User: The target is a YopX domain-containing protein from a Phycisphaerae bacterium: MARKDDQRIRQDRVETDPRFPSGPWKGFWLQRLYRGRQWMRGLWLRFVDGQVEGGGSDCVGPFTFKGRYDLKTGQCLMTKQYLGGHLVQYDGVNQDDGLWLWGVWSIREQDSGGFHLWPHGVEDPTLKKKHAEVEAPREEAVGVASTAGADV

The starting nanobody, numbered sequentially, is: QVQLQESGGGLVQAGGSLRLSCAASGRTSSINEMGWFRKAPGKEREFVAAINLLWDFIYYADSVKGRFAFSRDNAKNTVYLQMNSLKPEDTAVYYCVALLSDEHIEDVPEDELYWGQGTQVTVSS

The two are predicted to dock like this:
């Protein structure tokens, strides 16, 4: 019932830091059992007052994002909730140029991988990186070591 | 299968305002996004603004941010584009569009969109 009011509030108060533009985004995640990039479709993010929300879909299904971002560090911590499904924790950072939000996703204590997000209209920042650098997040951003042979 | 009808175009002086409307009919429950494109003489069609109806998220082309405001009336399957601080460069035919896939209107080829007939907006200096 308050959707019209919510839209007005969101437009007036969206984050202005160039690392966190609200709107359409692009990105993918990686997992050792899947050899390619698992692209997200219809991805969007909104950044307001230290809180982030978003949504989209991928090969698992439709999902939402909800979490927080930090203007001092560029850190962005989001929980991905698949509709009718499981949760995935996304722990990432958007660094100096503001065009690349990336880090580690994890499911509880057992499965993890990399993810890479960038605003719509920006060239894919991973195209000039070696595959190993794209797959393995930097040490300072990693909270859980990936294990070979994790299911799904 | 989806029909879109625009209204609200017209002639306005620079600095003025207009409000465009687009009513959807047909298989409206299958629409995931609605939005607006415009076509000015001698220019390519360009994206203006859109809303994702599932997540209630609005996004704009940079050229109209802060001047145009998108809204909707869920009960009427209708979206609105409030255009303020109009400039002669905003002169164009404005088209309502709808997308049924789980992509964004900006990200798909134009032939994957449903198109309205268009409404003329003319901004005089």
């Amino acid at each position: 019932m308050a959707r019209k009011d919510d839209q007005r509030i969101r437009q007036d108060r969206v984050e202005t830091d160039p690392r966190f533009p609200s709107g359409p985004w692009k990105g993918f995640w990686l997992q050792r059992l899947y050899r390619g990039r698992q692209w997200m479709r219809g991805l969007w993010l909104r950044f307001v007052d230290g809180q982030v929300e978003g949504g989209g879909s991928d090969c698992v299904g439709p999902f939402t994002f909800k979490g927080r971002y930090d203007l001092k560090t560029g850190q962005c911590l989001m929980t991905k909730q698949y509709l009718g499904g499981h949760l995935v924790q996304y722990d990432g950072v958007n660094q100096d140029d503001g065009l690349w939000l990336w880090g580690v996703w994890s499911i509880r204590e057992q499965d993890s991988g990399g993810f890479h997000l960038w605003p719509h209209g920006v060239e894919d920042p991973t195209l000039k990186k070696k595959h190993a650098e794209v797959e393995a997040p930097r040490e300072e951003a990693v909270g859980v070591a990936s294990t070979a042979g994790a299911d799904v | 299968q989806v029909q879109l009808q625009e209204s609200g175009g017209g002639l306005v002086q620079a600095g003025g305002s207009l409000r465009l409307s687009c009513a959807a009919s047909g298989r409206t429950s299958s629409i995931n996004e609605m939005g607006w494109f415009r076509k000015a003489p001698g220019k390519e069609r360009e994206f203006v603004a859109a809303i994702n109806l599932l997540w209630d998220f609005i996004y704009y082309a940079d050229s109209v941010k802060g001047r145009f405001a998108f809204s909707r009336d869920n009960a009427k399957n209708t979206v609105y584009l409030q255009m303020n601080s109009l400039k002669p460069e905003d002169t164009a035919v404005y088209y309502c569009v709808a997308l049924l896939s789980d992509e964004h209107i900006e990200d798909v080829p134009e032939d994957e969109l449903y198109w309205g007939q268009g409404t003329q907006v003319t901004v005089s200096s």

Where does it sit?

Expert: Its CDR2 lies against target strand residues including Gly23, Pro24, Trp44 and Thr64, while CDR3 reaches loop residues Arg41, Gly42, Leu43 and His120. All structures and binding outcomes here are model predictions, not measurements.

User: What does D56P/H104K do?

Expert: The calculation strongly disfavors it, finding no reliable pose. In the parent, Asp56 hydrogen-bonds to target Gln7, and His104 to the backbone of target Gly42 and Leu43. Either swap could be responsible.

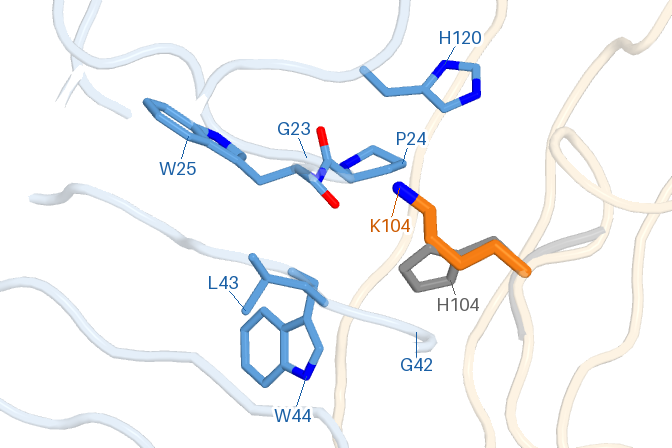
H104K overlaid on the parent's pose near target Gly42 and Leu43, with the old side chain gray, the new orange and target residues blue. Throughout, dashed lines are the polar contacts of just the one model drawn; only those that persist from model to model count as bonds in the text.

User: And I51A/W55P in CDR2?

Expert: This is predicted to destabilize the complex greatly, leaving placement uncertain. Ile51 only grazes the target, but Trp55 rests against its Trp44, Thr64 and Leu83, a surface proline probably cannot cover.

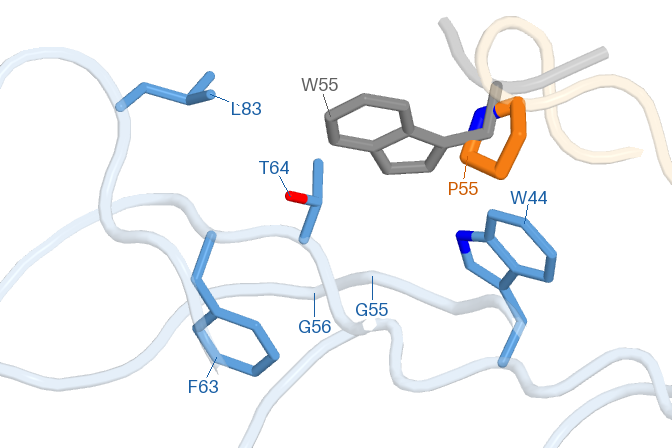
W55P beside target Trp44, Thr64 and Leu83.

User: What about E106L in CDR3?

Expert: It is strongly favored and becomes the parent. Like glutamate, leucine packs against target His120, suggesting that this spot prefers a nonpolar neighbor. The pose also shifts: Trp55 gains target Gly55, while His104 leaves target Pro24.

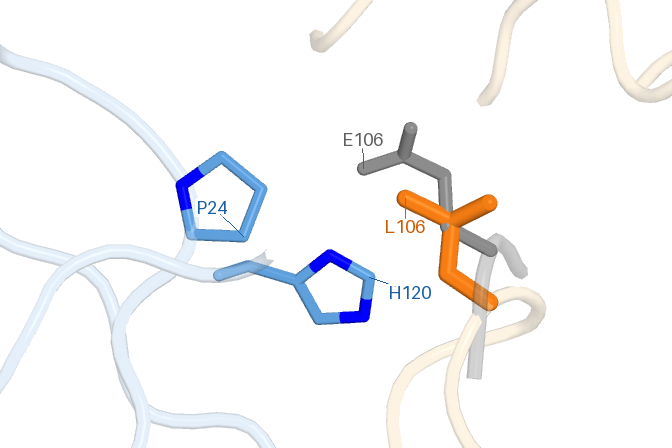
E106L with target Pro24 and His120.

User: How does H104L fare?

Expert: Predicted stability is essentially unchanged, so His104 stays. Leucine gives up the hydrogen bonds to target Gly42 and Leu43 but packs against Pro24 and Gly42, which may compensate.

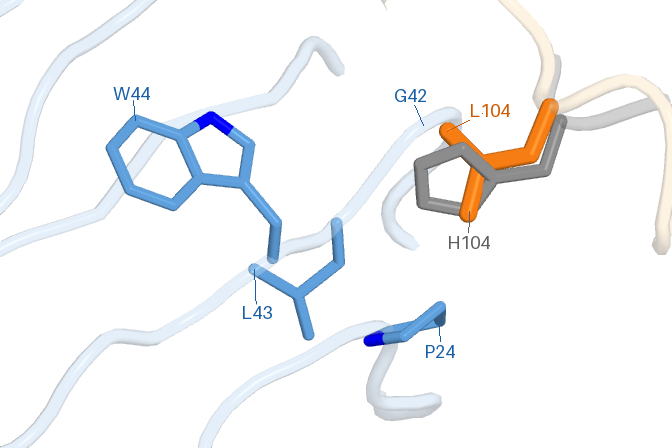
H104L among target Pro24, Gly42 and Leu43.

User: And F57L/Y59T?

Expert: The pair is heavily disfavored, with no dependable pose. Two CDR2 rings disappear together: Phe57, which covers target Gly23, Pro24 and Trp44, and Tyr59, which also leans on Pro24.

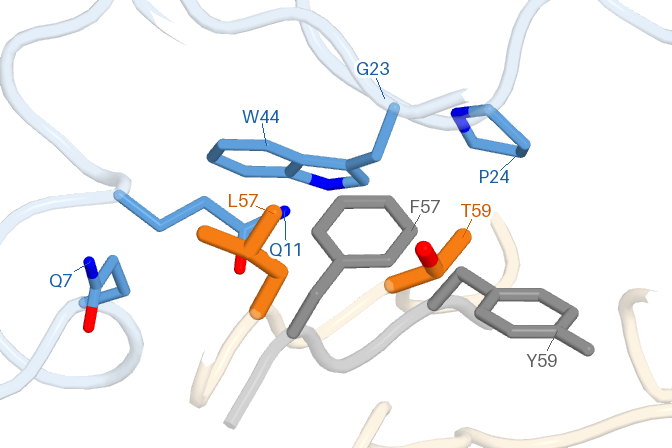
F57L/Y59T near target Gly23, Pro24 and Trp44.

User: What happens with H104V/D107E?

Expert: A large destabilization is predicted, and no clear pose emerges. Valine cannot reproduce His104's side-chain hydrogen bonds, and glutamate lengthens a side chain that bonds to target His120. Their effects cannot be separated.

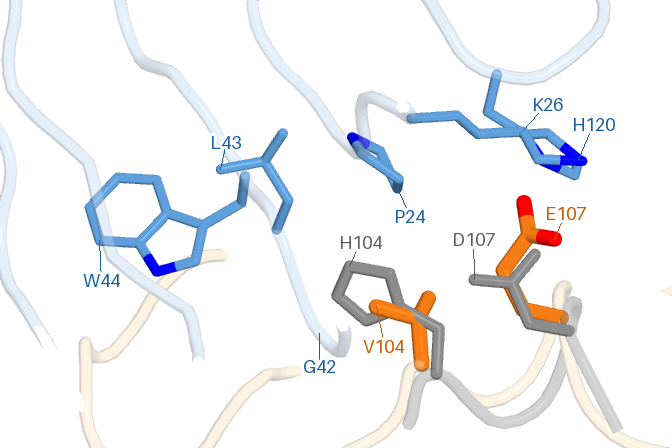
H104V/D107E near target Gly42, Leu43 and His120.

User: What about F57H/D102S/E103P?

Expert: The calculation strongly disfavors this variant and cannot place it reliably. It makes ring 57 more polar, removes Asp102's salt bridge to target Arg41, and puts a backbone-constraining proline where Glu103 meets that arginine. Any of these might matter.

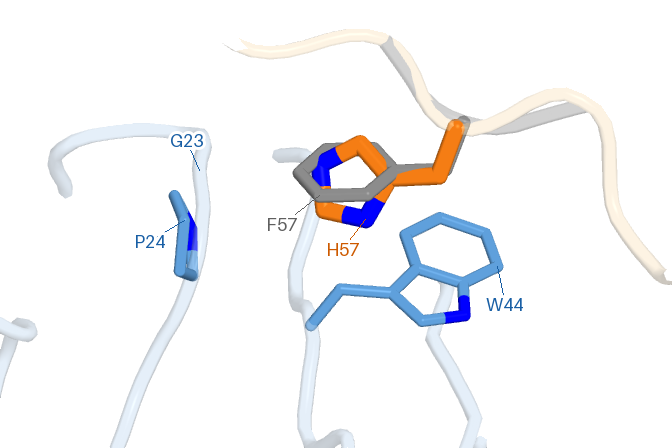
F57H overlaid on the parent's pose by target Gly23, Pro24 and Trp44.

User: And F57I/Y59V/E103L?

Expert: It is neither favored nor disfavored, so the parent remains. In a shifted pose, Ile57 meets target Ser22, Trp44, Leu45 and Arg46, and Val59 meets Pro24 and Trp44. Leu103 only brushes target Arg41, and CDR3 loses other contacts. Branched hydrophobic residues can apparently replace the rings in this arrangement.

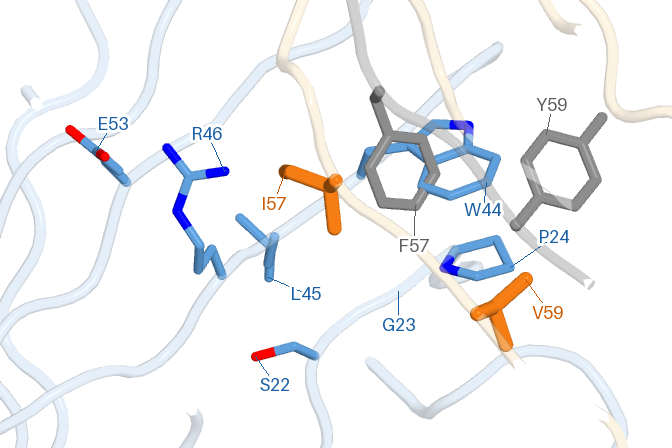
F57I/Y59V with target Pro24, Trp44 and Arg46.

User: What does Y59K do?

Expert: It is predicted to destabilize the complex severely, with no trustworthy pose. A flexible, charged lysine presumably makes a poor substitute for tyrosine's flat ring against target Pro24.

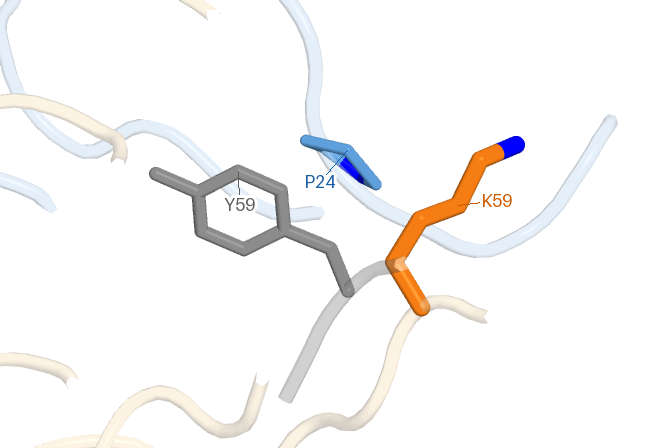
Y59K beside target Pro24.

User: And F57S/Y59D/D107F?

Expert: This variant is strongly disfavored, its pose unresolved. Small polar residues replace both rings over target Pro24, probably an unsuitable match for that nonpolar surface. Asp107's hydrogen bond to target His120 goes too.

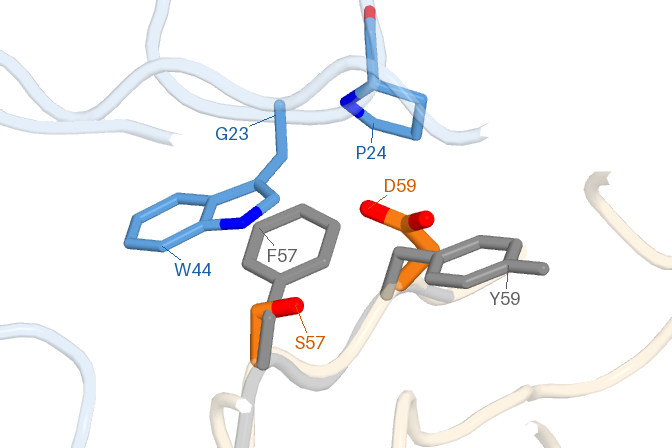
F57S/Y59D overlaid on the parent's pose near target Pro24 and Trp44.

User: How about W55F/L106I/D107T?

Expert: The calculation favors it, making it the new parent. Phe55 keeps target Trp44, Gly55 and Phe63, trading Thr64 for Gly56. Ile106 adds target Pro24 to His120, and His104 regains Pro24, while Thr107 loses the hydrogen bond to His120. Better nonpolar packing may explain the gain, though no swap is isolated.

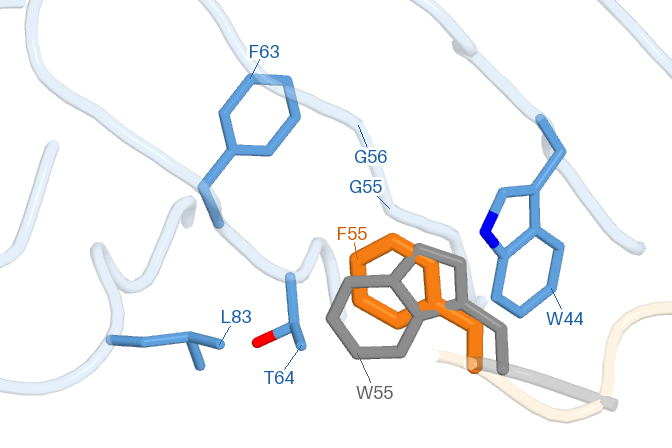
W55F among target Trp44, Gly55, Gly56 and Phe63.

User: And F55S/H104T?

Expert: Predicted stability falls sharply, and no convincing pose remains. Serine lacks the ring that covers target Trp44 and Phe63, and threonine may be too short for His104's bonds to the target backbone.

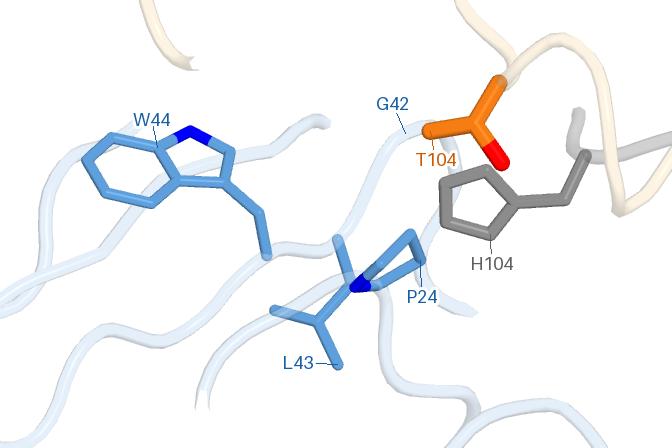
H104T near target Gly42 and Leu43.

User: What does L54M/S101T change?

Expert: The calculation is indifferent, and neither swap is kept. Binder residue 54 just skims target Pro62 either way, and residue 101 makes no persistent contact before or after.

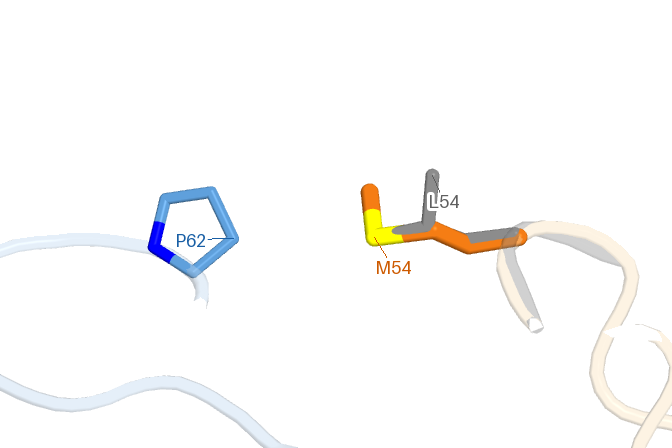
L54M beside target Pro62.

User: And E103H/T107E?

Expert: This pair is predicted to stabilize the complex and is carried forward. His103 packs against target Arg41, as glutamate does. Where Thr107 only skirts target Lys26 and His120, Glu107 hydrogen-bonds to the Gly42 backbone. That bond plausibly helps, although Asp102 loses its bond to target Ser57 and His104 slips off Pro24.

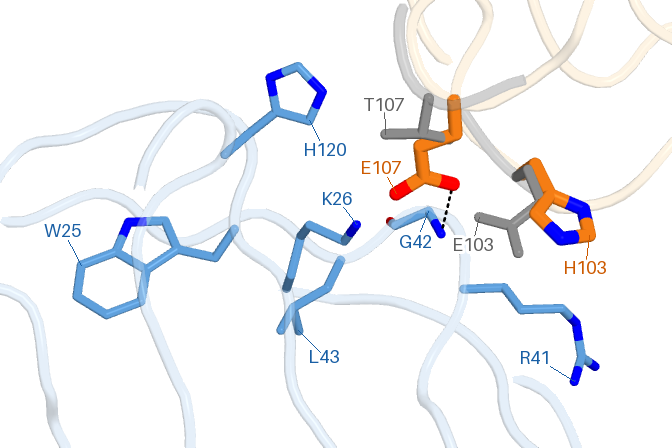
E103H/T107E near target Arg41, Gly42 and His120.

User: What about F55N/F57Y/Y59L?

Expert: It is heavily disfavored. The pose moves, and Asn55 retains only target Trp44 from Phe55's broad patch. Tyr57 gains a hydrogen bond to target Arg46 and Leu59 still touches Pro24, but His104 and Ile106 lose contacts. The reduced coverage at 55 may contribute.

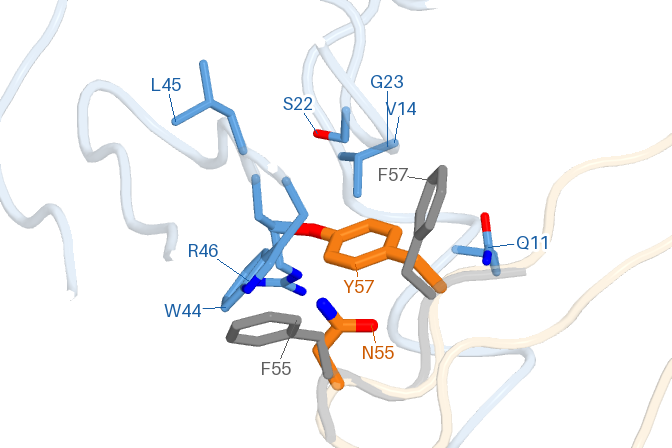
F55N/F57Y near target Trp44 and Arg46, with the old binder overlaid on the new pose.

User: And I58L/Y59S?

Expert: The prediction is a large destabilization. Leu58 grazes target Gln11, whereas Ile58 has no lasting contact, and Ser59 still touches target Pro24. The contacts leave the drop unexplained, though serine offers much less surface than tyrosine.

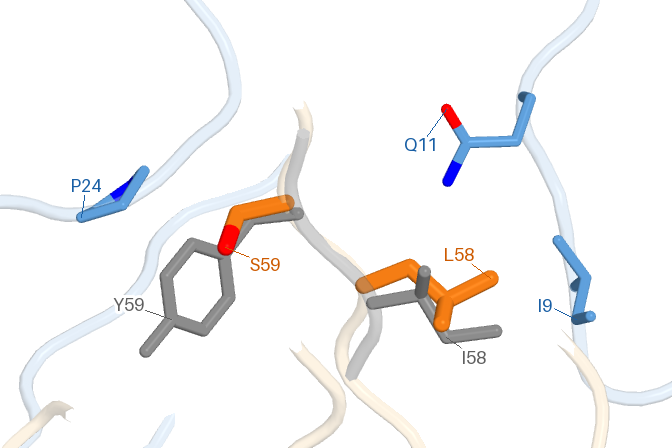
I58L/Y59S near target Gln11 and Pro24.

User: What does F57G do?

Expert: The calculation strongly disfavors it. Packing against target Gly23, Pro24 and Trp44 dwindles to a faint touch on Trp44, the pose shifts, and Phe55 loses target Thr64. This single swap suggests that bulk at 57 helps seat CDR2.

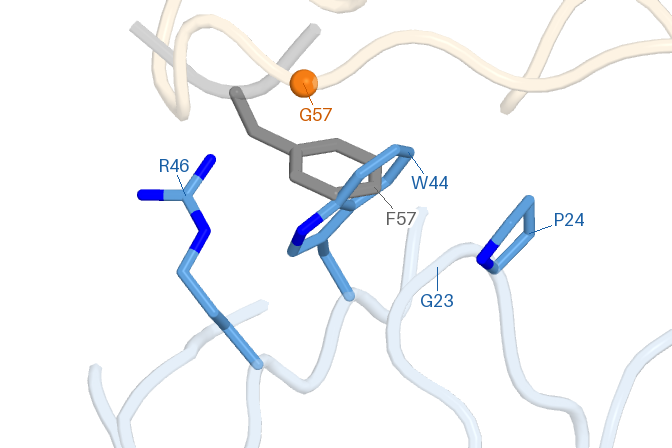
F57G with target Gly23, Pro24 and Trp44.

User: And E107Y?

Expert: It is predicted to destabilize the complex greatly. Tyrosine packs against target Lys26 and His120 and hydrogen-bonds to the latter, but gives up glutamate's bond to the Gly42 backbone. The new contacts apparently cannot make up for losing the glutamate.

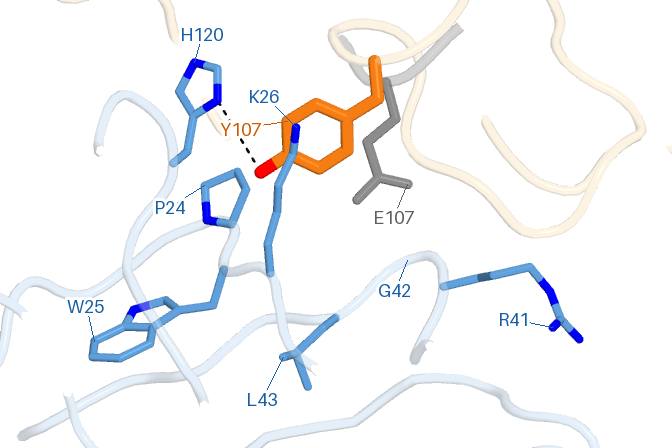
E107Y among target Lys26, Gly42 and His120.

User: Which design comes out best?

Expert: The one carrying W55F/E103H/E106I/D107E, strongly favored over the start and with a confidently predicted interface: QVQLQESGGGLVQAGGSLRLSCAASGRTSSINEMGWFRKAPGKEREFVAAINLLFDFIYYADSVKGRFAFSRDNAKNTVYLQMNSLKPEDTAVYYCVALLSDHHIIEVPEDELYWGQGTQVTVSS

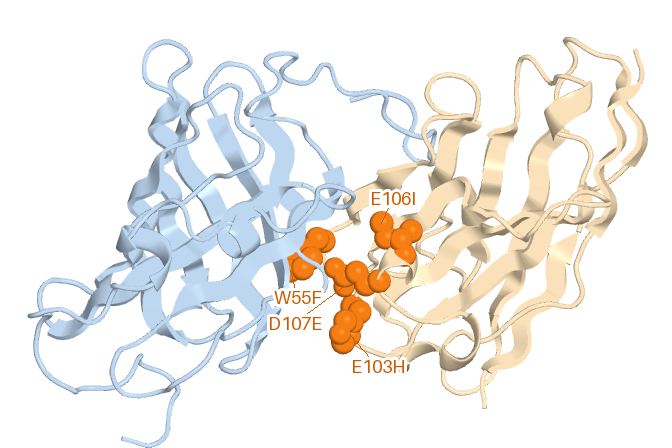
The final complex, target pale blue and binder pale orange, with side chains that differ from the start as orange spheres.

User: So what does this target want from a binder?

Expert: The predictions favor a hydrophobic CDR2 face: an aromatic residue at 55 over target Trp44, Gly55 and Phe63, with Phe57 and Tyr59 covering the patch around Pro24. Isoleucine and valine can stand in at 57 and 59, but are tolerated only in a variant with a shifted pose.

In CDR3, they favor leucine or isoleucine at 106 against target His120, the clearest single gain. The best design keeps Asp102's salt bridge to target Arg41, with His103 alongside. His104 and Glu107 hydrogen-bond to the target backbone around Gly42, although leucine serves about equally at 104.

Avoid glycine at 57, lysine at 59 and tyrosine at 107, each disfavored alone. Small polar residues at 55, 57 or 59 and prolines at the interface also look risky, though that evidence comes only from combined swaps.